# Recognition of a stress-response barrel protein by a nanobody

An arginine stands on a β strand of the stress-response A/B barrel domain-containing protein from Schumannella, offering a partner both a positive charge and a long stem to pack against. Nearby, hydrophobic strand residues meet a helical surface carrying charges of both signs. A nanobody was varied against this site, and each variant was compared with the best design so far. All structures and binding outcomes here were computed predictions, and none was measured in the laboratory.

Target sequence: MLRHVLIFTLKSDDPTEKAHQVAEIRAKLVGLMDVIPEIKRMDVPADSTGIPRNGDFAIDSDFDDAAGLQAYIDHPAHVEVAKFIGTLVASRAAIDFTL

Starting nanobody sequence: QVQLQESGGGLVQAGGSLRLSCAASGGFSGFAAIAWFRQAPGKAREFAAGIYIKYGYIDYEDSVKGRFTISRDNAKNTMYLQMNSLKPEDTAVYYCAAGREGRDPFLGLEDDYDYWGKGTQVTVSS

A model of the two together, with the target as the first chain:
Amino acid sequence: MLRHVLIFTLKSDDPTEKAHQVAEIRAKLVGLMDVIPEIKRMDVPADSTGIPRNGDFAIDSDFDDAAGLQAYIDHPAHVEVAKFIGTLVASRAAIDFTL
Amino acid sequence: QVQLQESGGGLVQAGGSLRLSCAASGGFSGFAAIAWFRQAPGKAREFAAGIYIKYGYIDYEDSVKGRFTISRDNAKNTMYLQMNSLKPEDTAVYYCAAGREGRDPFLGLEDDYDYWGKGTQVTVSS
Repeated sequence: MLRHVLIFTLKSDDPTEKAHQVAEIRAKLVGLMDVIPEIKRMDVPADSTGIPRNGDFAIDSDFDDAAGLQAYIDHPAHVEVAKFIGTLVASRAAIDFTL
Repeated sequence: QVQLQESGGGLVQAGGSLRLSCAASGGFSGFAAIAWFRQAPGKAREFAAGIYIKYGYIDYEDSVKGRFTISRDNAKNTMYLQMNSLKPEDTAVYYCAAGREGRDPFLGLEDDYDYWGKGTQVTVSS
């Protein structure tokens, strides 16, 4: 099992706008589970604290292995969701690790 | 080691055209994506147009759609950006960039591009 964790910061500074954007991002990402069988788990939590140094939301996901992760990254449905996310985010950090 | 070199920048009046070139010394083999980024005065460097080589998919930032055309010539190891109907807002340093396999270039973030040219200045006068 490979765990794929990303932390994003949004471009927006408006808390209401950020909440709407995260909700839409979550719906699109979780919806990929319907069409990308390599996704074994997809969670998209928002930061609950508002601490200025924290990111705004995360992707917390599981795949069988690196090949499964790569198949998800390259999937046309993910490509469209990634493009959408890219219009909204300022930065990303990532870690991938085995369980 | 791949080196990227831009050319074709310059001064042009609004409504004019320029064609940028990016020569890749080692070619584009082994890259997932090649792209043009631009940095306007006082702003962050941002994605303008890209080719996702693995899929043959092309993407444009919304403000350049319909005016800019990205292409490549594999025989010449060169990427092009044809810029038409130029506006003063297009004034920027334009950078050629390339990202290796195992990156997610679809976010349009600088951190997913490993190799960068030095940039070429484009100035659009009103």

Residues are numbered sequentially along each chain, not by an antibody scheme; the target's arginine is Arg92. All substitutions were in the nanobody.

## CDR2 and CDR3 against the helical surface

The first variant was Tyr55Ala + Tyr57Ile + Gly102Asp + Asp111Glu. In CDR2, Tyr55 had rested on the target's Asp74, while Tyr57 lay against Val79 and hydrogen-bonded to Lys83. In CDR3, Gly102 had grazed target Gln70, and Asp111 had no regular partner. The variant ranked lower and could not be placed reliably, which left the cause unclear.

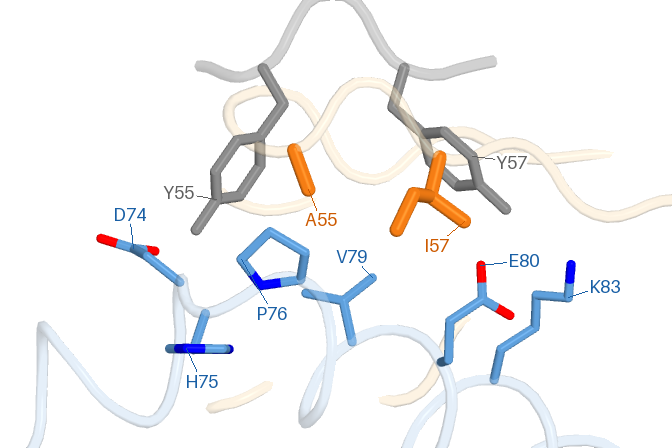
Tyr57Ile and Tyr55Ala near target Asp74, Val79 and Lys83, with old side chains gray, new ones orange and target residues blue. Here and below, any dashes link polar atoms that lie close in one sampled model; only those that persist from model to model count as bonds in the text.

Asp104Glu + Pro105Arg lengthened a CDR3 aspartate that lay on target Ile73 and replaced a proline with no lasting contact. The calculation disfavored the pair and gave no dependable binding geometry. Since proline restricts the backbone, a change in loop shape may have contributed in this setting.

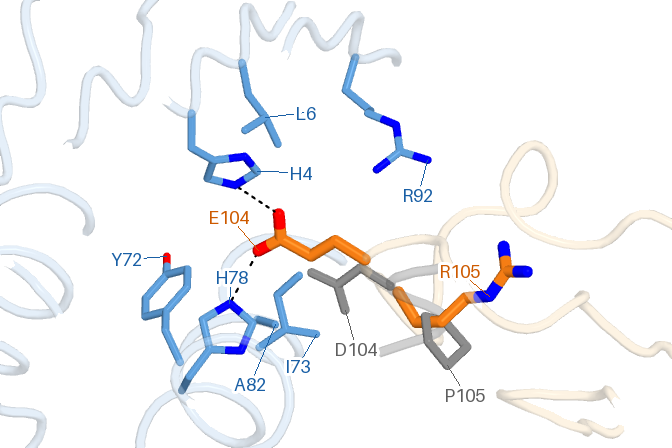
Asp104Glu and Pro105Arg with target His4, Ile73, His78 and Arg92.

Tyr55Asp + Tyr57Leu + Leu107Tyr + Asp112Leu altered the same two CDR2 tyrosines, along with Leu107, which sat against target Phe8, Ala82 and Ile85, and Asp112, which formed a salt bridge with target Arg92. Predicted binding fell sharply, and no clear pose emerged. Losing an ion pair while crowding a hydrophobic contact was a plausible cause.

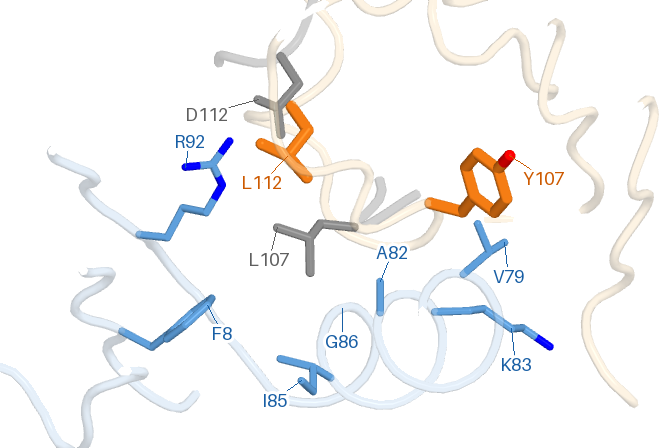
Leu107Tyr and Asp112Leu with target Phe8, Ala82, Ile85 and Arg92.

Next came Asp59Val + Phe106Tyr + Asp111Ser + Asp112Thr. Asp59 and Asp112 had paired with the target's Lys83 and Arg92, respectively, Phe106 had leaned on its Val79, and Asp111 had been free. This variant ranked far lower, with its placement uncertain. Removing two salt bridges may have been costly, although their share could not be separated from the rest.

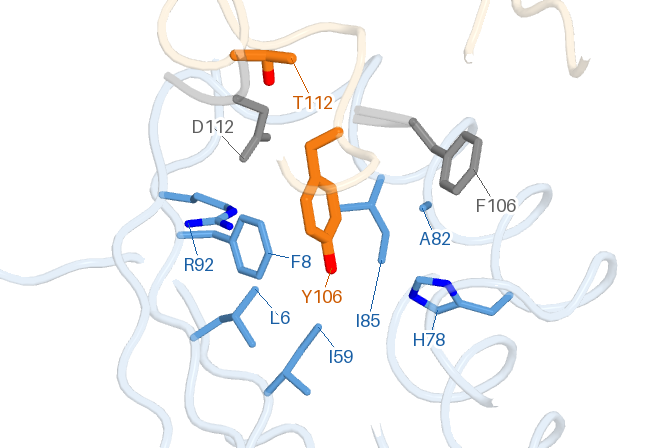
Phe106Tyr and Asp112Thr with target Leu6, Phe8 and Arg92.

In Tyr55Trp + Arg103Leu + Asp104Val + Phe106Tyr, the outgoing aromatic residues had touched target Asp74 and Val79. Asp104 had met target Ile73, which Arg103 only brushed. The combination was strongly disfavored. Without a trustworthy model of the complex, no single substitution could be blamed, and the starting design remained the best so far.

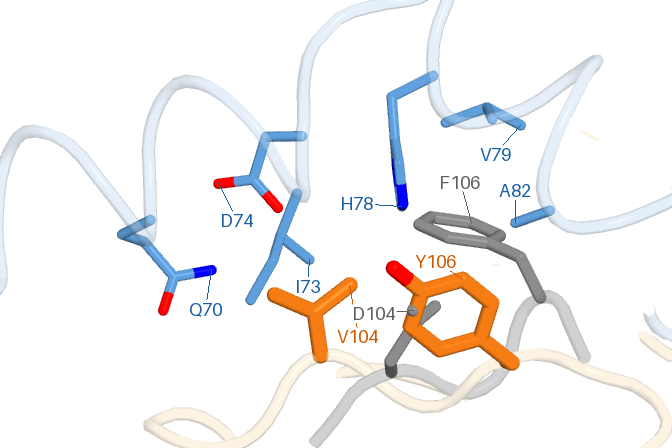
Phe106Tyr and Asp104Val laid onto the earlier design's pose, near target Ile73, His78 and Val79.

Tyr55Ala + Tyr57Ile + Asp104Glu + Gly108Gln shrank the tyrosines lying on target Asp74, Val79 and Lys83, extended the acid beside target Ile73, and gave a side chain to an unengaged glycine. The variant ranked higher, and all four substitutions were carried forward.

The nanobody shifted on the target. Glu104 now hydrogen-bonded to the target's His4 and His78 and made a backbone hydrogen bond with Arg92. Ala55 and Ile57 met target Val79, with Ile57 also reaching Glu80, and Gln108 lay on target Gly86 and Thr87. The nanobody's unchanged Tyr52 gained packing on Val79 and Lys83 and a hydrogen bond to the lysine's backbone. Three of these substitutions had already appeared in disfavored variants, so the smaller CDR2 residues and longer acid may have needed one another, or Gln108, to support this pose.

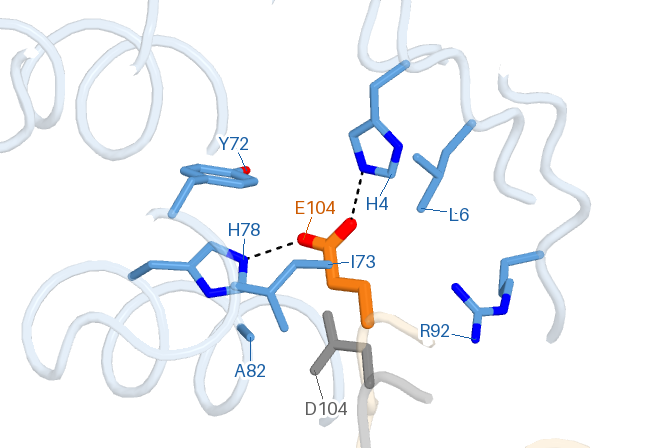
Asp104Glu with target His4, Ile73, His78 and Arg92.

## The histidines and the hydrophobic patch

Ile57Tyr + Gly102Asp + Glu104Asp + Asp111Glu reversed two recent substitutions, at the isoleucine on target Val79 and Glu80 and the glutamate bonded to the histidines. It also replaced Gly102, barely in reach of target Gln70, and the unpartnered Asp111. The set was predicted to diminish binding greatly and gave no settled pose. Aspartate, one methylene shorter than glutamate, may have fallen short of the histidines.

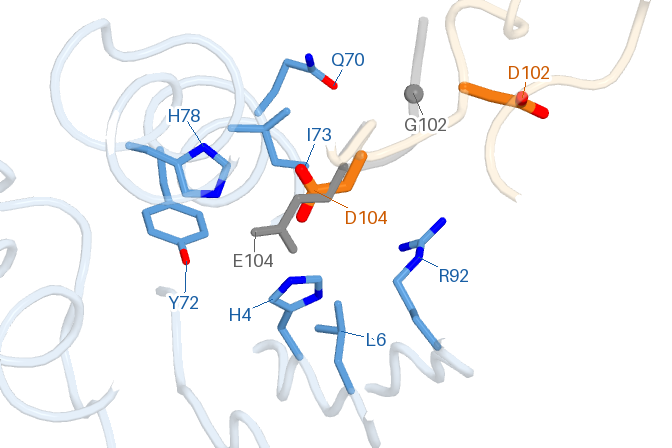
Glu104Asp and Gly102Asp with target His4, Gln70 and His78.

Tyr52Phe + Asp59Ala + Pro105Val + Phe106His involved a phenylalanine that, in the shifted pose, lay among target Leu6, Phe8, Ala82, Ile85, Gly86 and Arg92. Tyr52 and Asp59 had both contacted target Lys83, and Pro105 had skimmed Ile73 and Ala82. The variant ranked far lower and lacked a reliable orientation. A polar imidazole probably suited the hydrophobic patch poorly, and the Tyr52 hydroxyl was lost too.

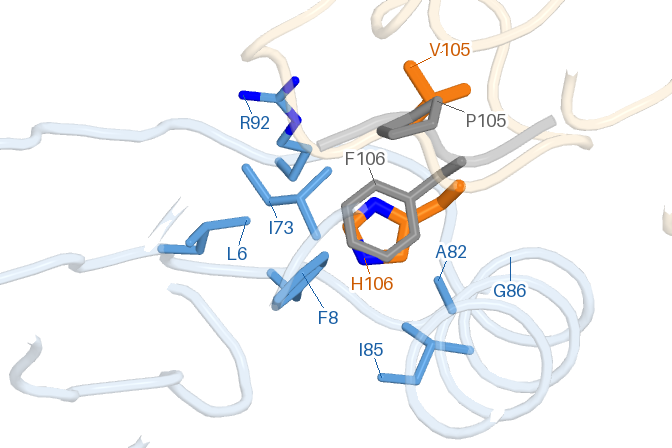
Phe106His and Pro105Val with target Leu6, Phe8, Ala82 and Ile85.

Gly102Asp + Asp111Glu changed two residues whose only contact had been the glycine's light touch on target Gln70. The calculation favored the pair, which joined the best design so far. Glu111 formed a salt bridge with target Arg92 and a hydrogen bond to its backbone, whereas Asp102 found no steady partner and Phe106 slipped off target Gly86. The longer reach of Glu111 was the likely benefit. The result also implicated the two reversals, at 57 and 104, in the earlier large drop.

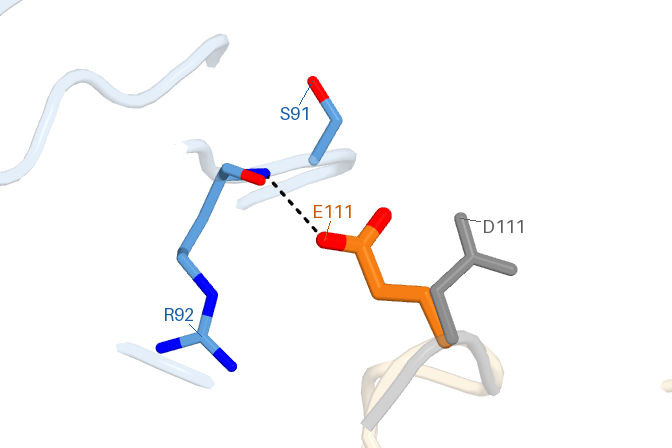
Asp111Glu beside target Ser91 and Arg92.

Lys54Gly + Glu104Lys + Pro105Ser + Phe106Asn replaced a lysine paired with target Asp74, the glutamate at the histidines, a proline just touching target Ala82, and the ring on the hydrophobic patch. Predicted binding dropped steeply, leaving the arrangement of the complex in doubt. The lost salt bridge, the reversed charge and the small amide facing nonpolar residues could each have contributed.

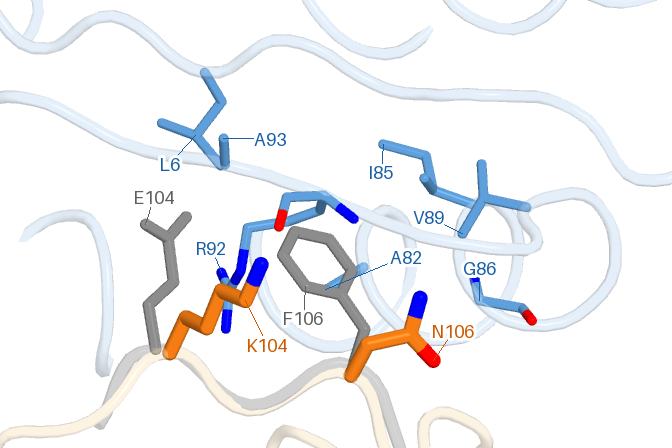
Phe106Asn and Glu104Lys superimposed on the earlier design's pose, with target Leu6, Ile85 and Arg92.

Tyr52Phe + Glu104Ala removed the hydroxyl from the tyrosine bonded to the target's Lys83 backbone and the carboxylate bonded to its His4 and His78. The pair ranked far lower, with no convincing pose. Because position 52 kept its ring, the result suggested that hydrogen bonding, or the glutamate's packing, helped hold the interface together.

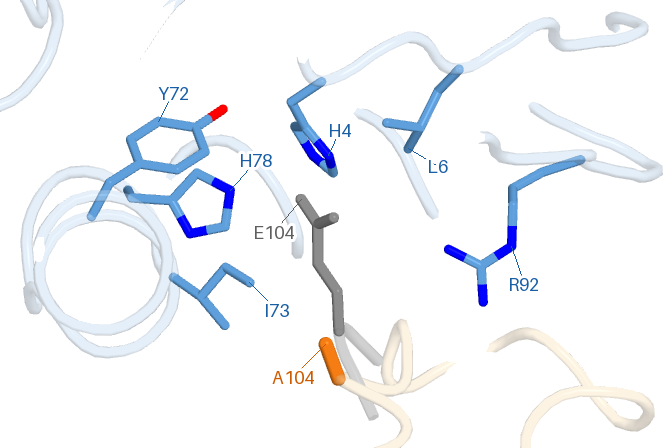
Glu104Ala laid onto the earlier design's pose, with target His4, Ile73 and His78.

Glu101Ala + Pro105Arg exchanged a glutamate without a stable contact and the proline at the edge of target Ala82. The pair was predicted to boost binding and was kept. Ala101 only grazed target Gln70, and Arg105 only grazed Ala82. Phe106 regained target Gly86, but Tyr52 lost its hydrogen bond to Lys83, Glu104 its bond to His78, and the nanobody's Leu109 its contact with Val89. These contacts did not explain the gain, though they suggested that those two hydrogen bonds were dispensable.

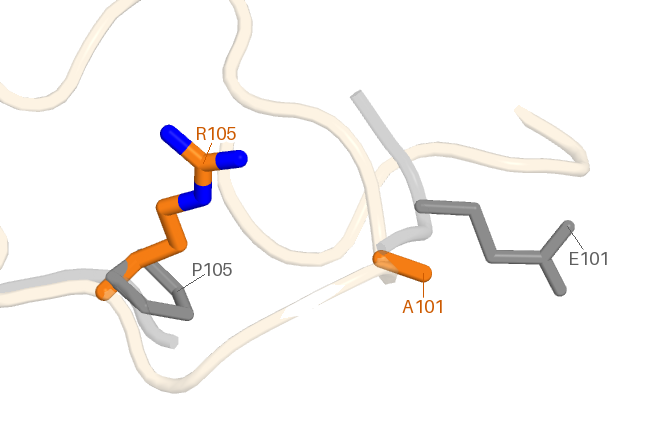
Pro105Arg and Glu101Ala, with no target residue near enough to be drawn.

## The Arg92 strand and the surrounding rim

Arg103Tyr + Leu109Trp placed aromatic rings at two positions facing the strand. Arg103 had lain against target Arg92 despite their like charges, and Leu109 had covered target Ala90, Ser91 and Arg92. The calculation strongly disfavored the variant.

Tyr103 left Arg92 and scarcely reached target Ile73, while Trp109 added target Val89. Ala55 and Ile57 gained target Pro76, and Glu104 recovered its bond to His78. However, Phe106, Gln108 and Glu111 lost their packing on target Leu6, Thr87 and Ser91, respectively. The bulky rings may have unseated CDR3, outweighing both the new contacts and the relief of charge repulsion.

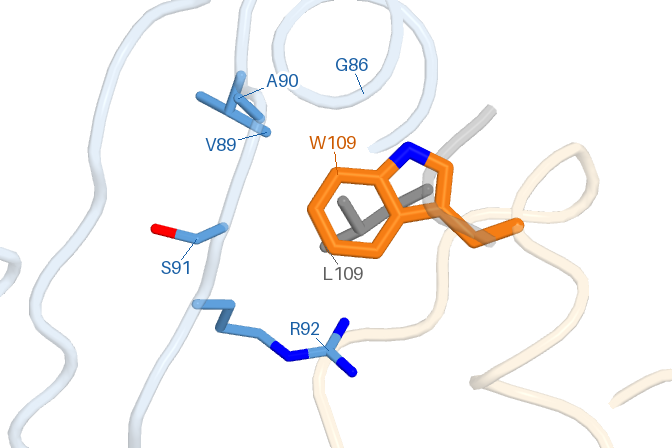
Leu109Trp with target Val89, Ala90, Ser91 and Arg92.

In Ile58Thr + Arg100Gly, the isoleucine had made a backbone hydrogen bond with target Lys83, and the arginine had no persistent contact. The ranking was essentially unchanged, and neither substitution was kept. Thr58 made the same bond, as expected of an interaction that depends little on the side chain.

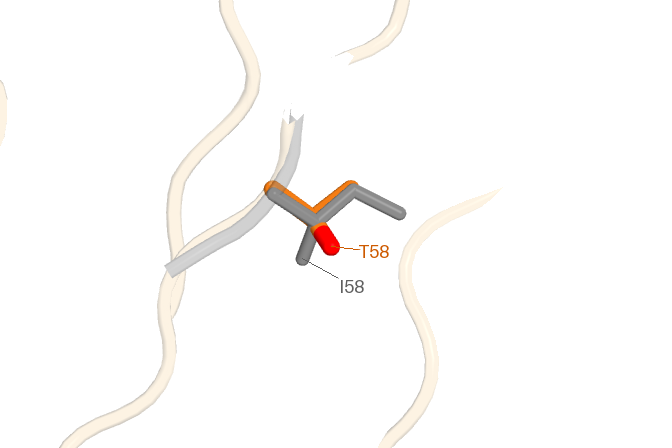
Ile58Thr, with no target residue close enough to be shown.

Tyr52Ile + Arg103Lys + Phe106Tyr + Leu109Tyr spanned the interface. Tyr52 had packed against target Val79 and Lys83, Phe106 against the hydrophobic patch, and Arg103 and Leu109 against the Arg92 strand. The variant ranked far lower, and its position was unresolved. Reshaping so many packed side chains at once probably spoiled the fit.

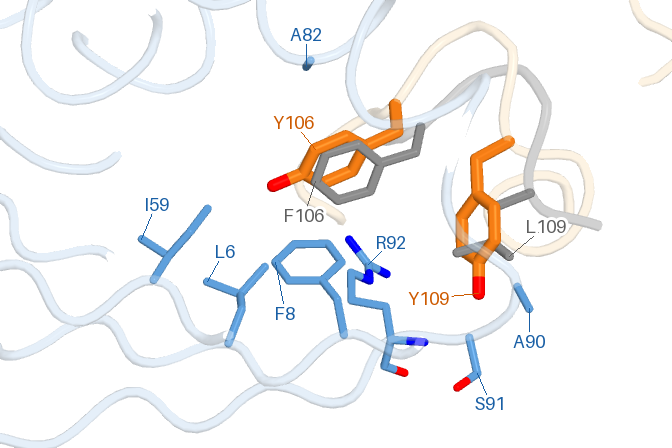
Phe106Tyr and Leu109Tyr with target Leu6, Phe8, Ala90 and Arg92.

Phe106Leu + Asp112Asn swapped the ring on the hydrophobic patch for a smaller aliphatic group and neutralized an acid paired with target Arg92. A large loss of binding was predicted, with no secure pose. Both substitutions look conservative, but leucine may have covered too little of the patch, and asparagine cannot form a salt bridge.

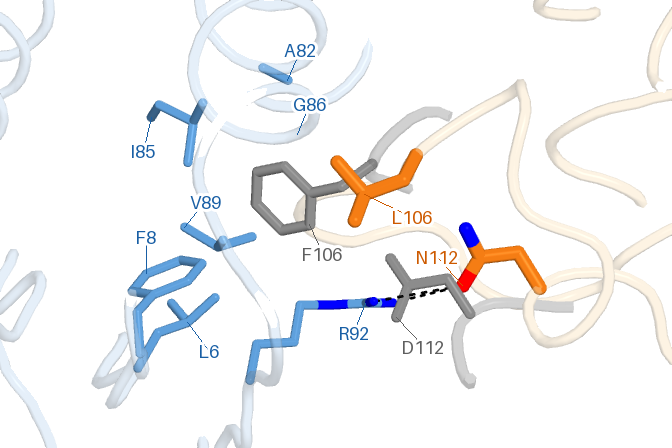
Phe106Leu and Asp112Asn with target Leu6, Phe8, Ile85 and Arg92.

Lys54Trp + Glu104Ala + Leu109Pro + Asp112Glu altered the salt-bridge partners of target Asp74 and Arg92, the glutamate bonded to target His4, and the leucine along the strand. It was heavily disfavored and could not be positioned with confidence. This second drop with Ala104 fitted a need for glutamate, although proline might also have distorted the loop.

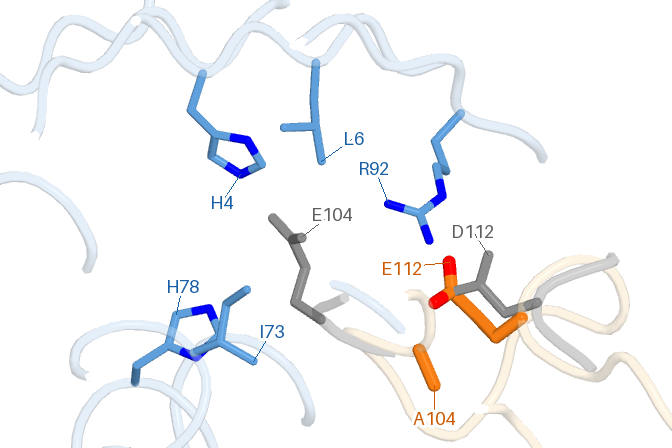
Glu104Ala and Asp112Glu overlaid on the earlier design's pose, with target His4, His78 and Arg92.

In Ile57Tyr + Arg103Asp + Leu109Glu + Glu111Asp, the isoleucine had touched target Val79 and Glu80. The other three had lined the strand, where Glu111 bonded to the backbone of target Arg92. The variant ranked far lower, without a well-defined complex. Extra acids near the arginine apparently could not offset some combination of lost leucine packing, shorter reach at 111 and added bulk at 57.

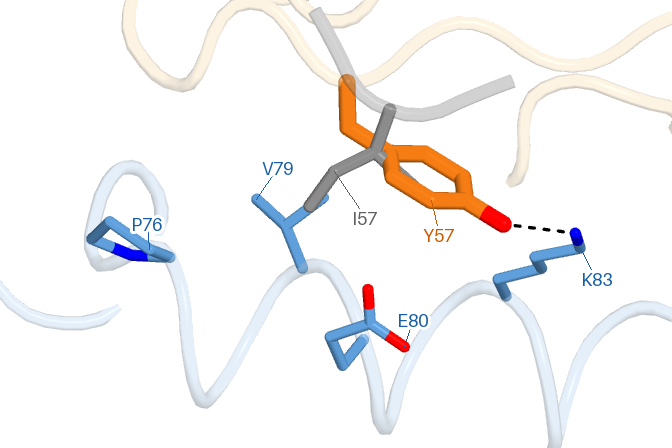
Ile57Tyr with target Pro76, Val79, Glu80 and Lys83.

Phe28Ile + Ile58Thr + Phe106Tyr + Gln108Gly changed an unengaged CDR1 residue, the backbone partner of target Lys83, the ring on the patch, and the glutamine on target Gly86 and Thr87. It was predicted to diminish binding. Contacts at 28 and 58 were unaltered, but Tyr106 did not reach target Leu6, and Gly108 kept only a faint touch on Gly86. That thinner packing was the likely cost, even though Leu109 picked up target Val89.

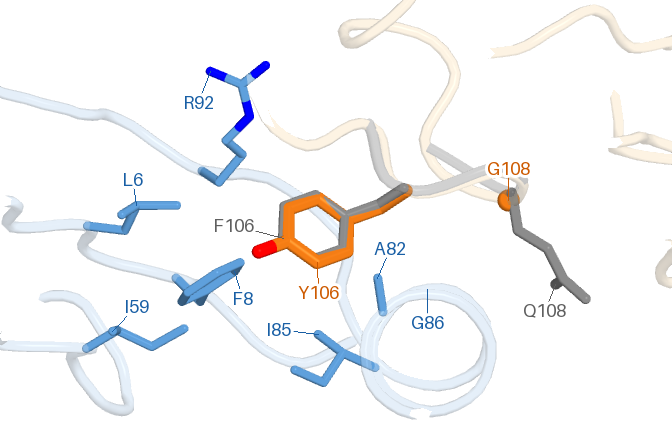
Phe106Tyr and Gln108Gly with target Leu6, Phe8, Ile85 and Gly86.

## The interface as a whole

The best design overall carried Tyr55Ala + Tyr57Ile + Glu101Ala + Gly102Asp + Asp104Glu + Pro105Arg + Gly108Gln + Asp111Glu. It ranked far higher than the starting nanobody, and its interface was predicted with confidence.

Final nanobody sequence: QVQLQESGGGLVQAGGSLRLSCAASGGFSGFAAIAWFRQAPGKAREFAAGIYIKAGIIDYEDSVKGRFTISRDNAKNTMYLQMNSLKPEDTAVYYCAAGRADRERFLQLEEDYDYWGKGTQVTVSS

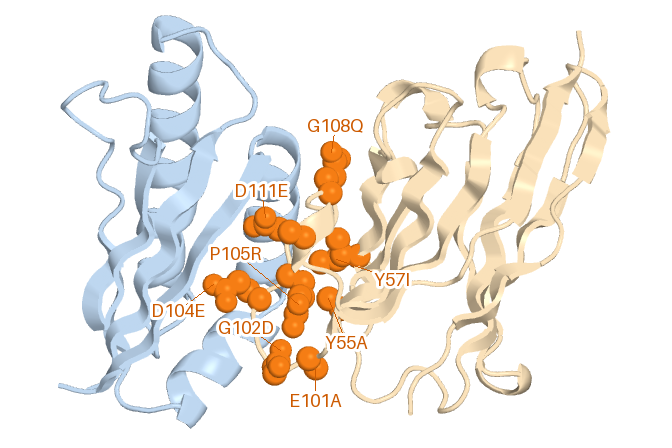
The whole final complex, with the target pale blue, the nanobody pale orange and side chains that differ from the start as orange spheres.

The predictions favored a CDR3 with phenylalanine at 106, spread over target Leu6, Phe8, Ala82 and Ile85, and glutamate at 104, long enough to reach target His4. Around target Arg92 they favored mixed chemistry: packing from Arg103 and Leu109, a hydrogen bond from Glu111 to its backbone, and a salt bridge from Asp112. On the helical surface, the preferred design set the compact Ala55 and Ile57 and the aromatic Tyr52 on target Val79, paired Lys54 with target Asp74, and laid Gln108 over target Gly86 and Thr87.

The calculation disfavored every variant that replaced Phe106, Asp112, Arg103 or Leu109, gave up Glu104, or returned tyrosine to 57. These are the changes to avoid, although each was tested only alongside others. Six of the eight retained substitutions first appeared in variants that ranked lower, so the predictions favored side chains suited to one another and to a shared pose on the target.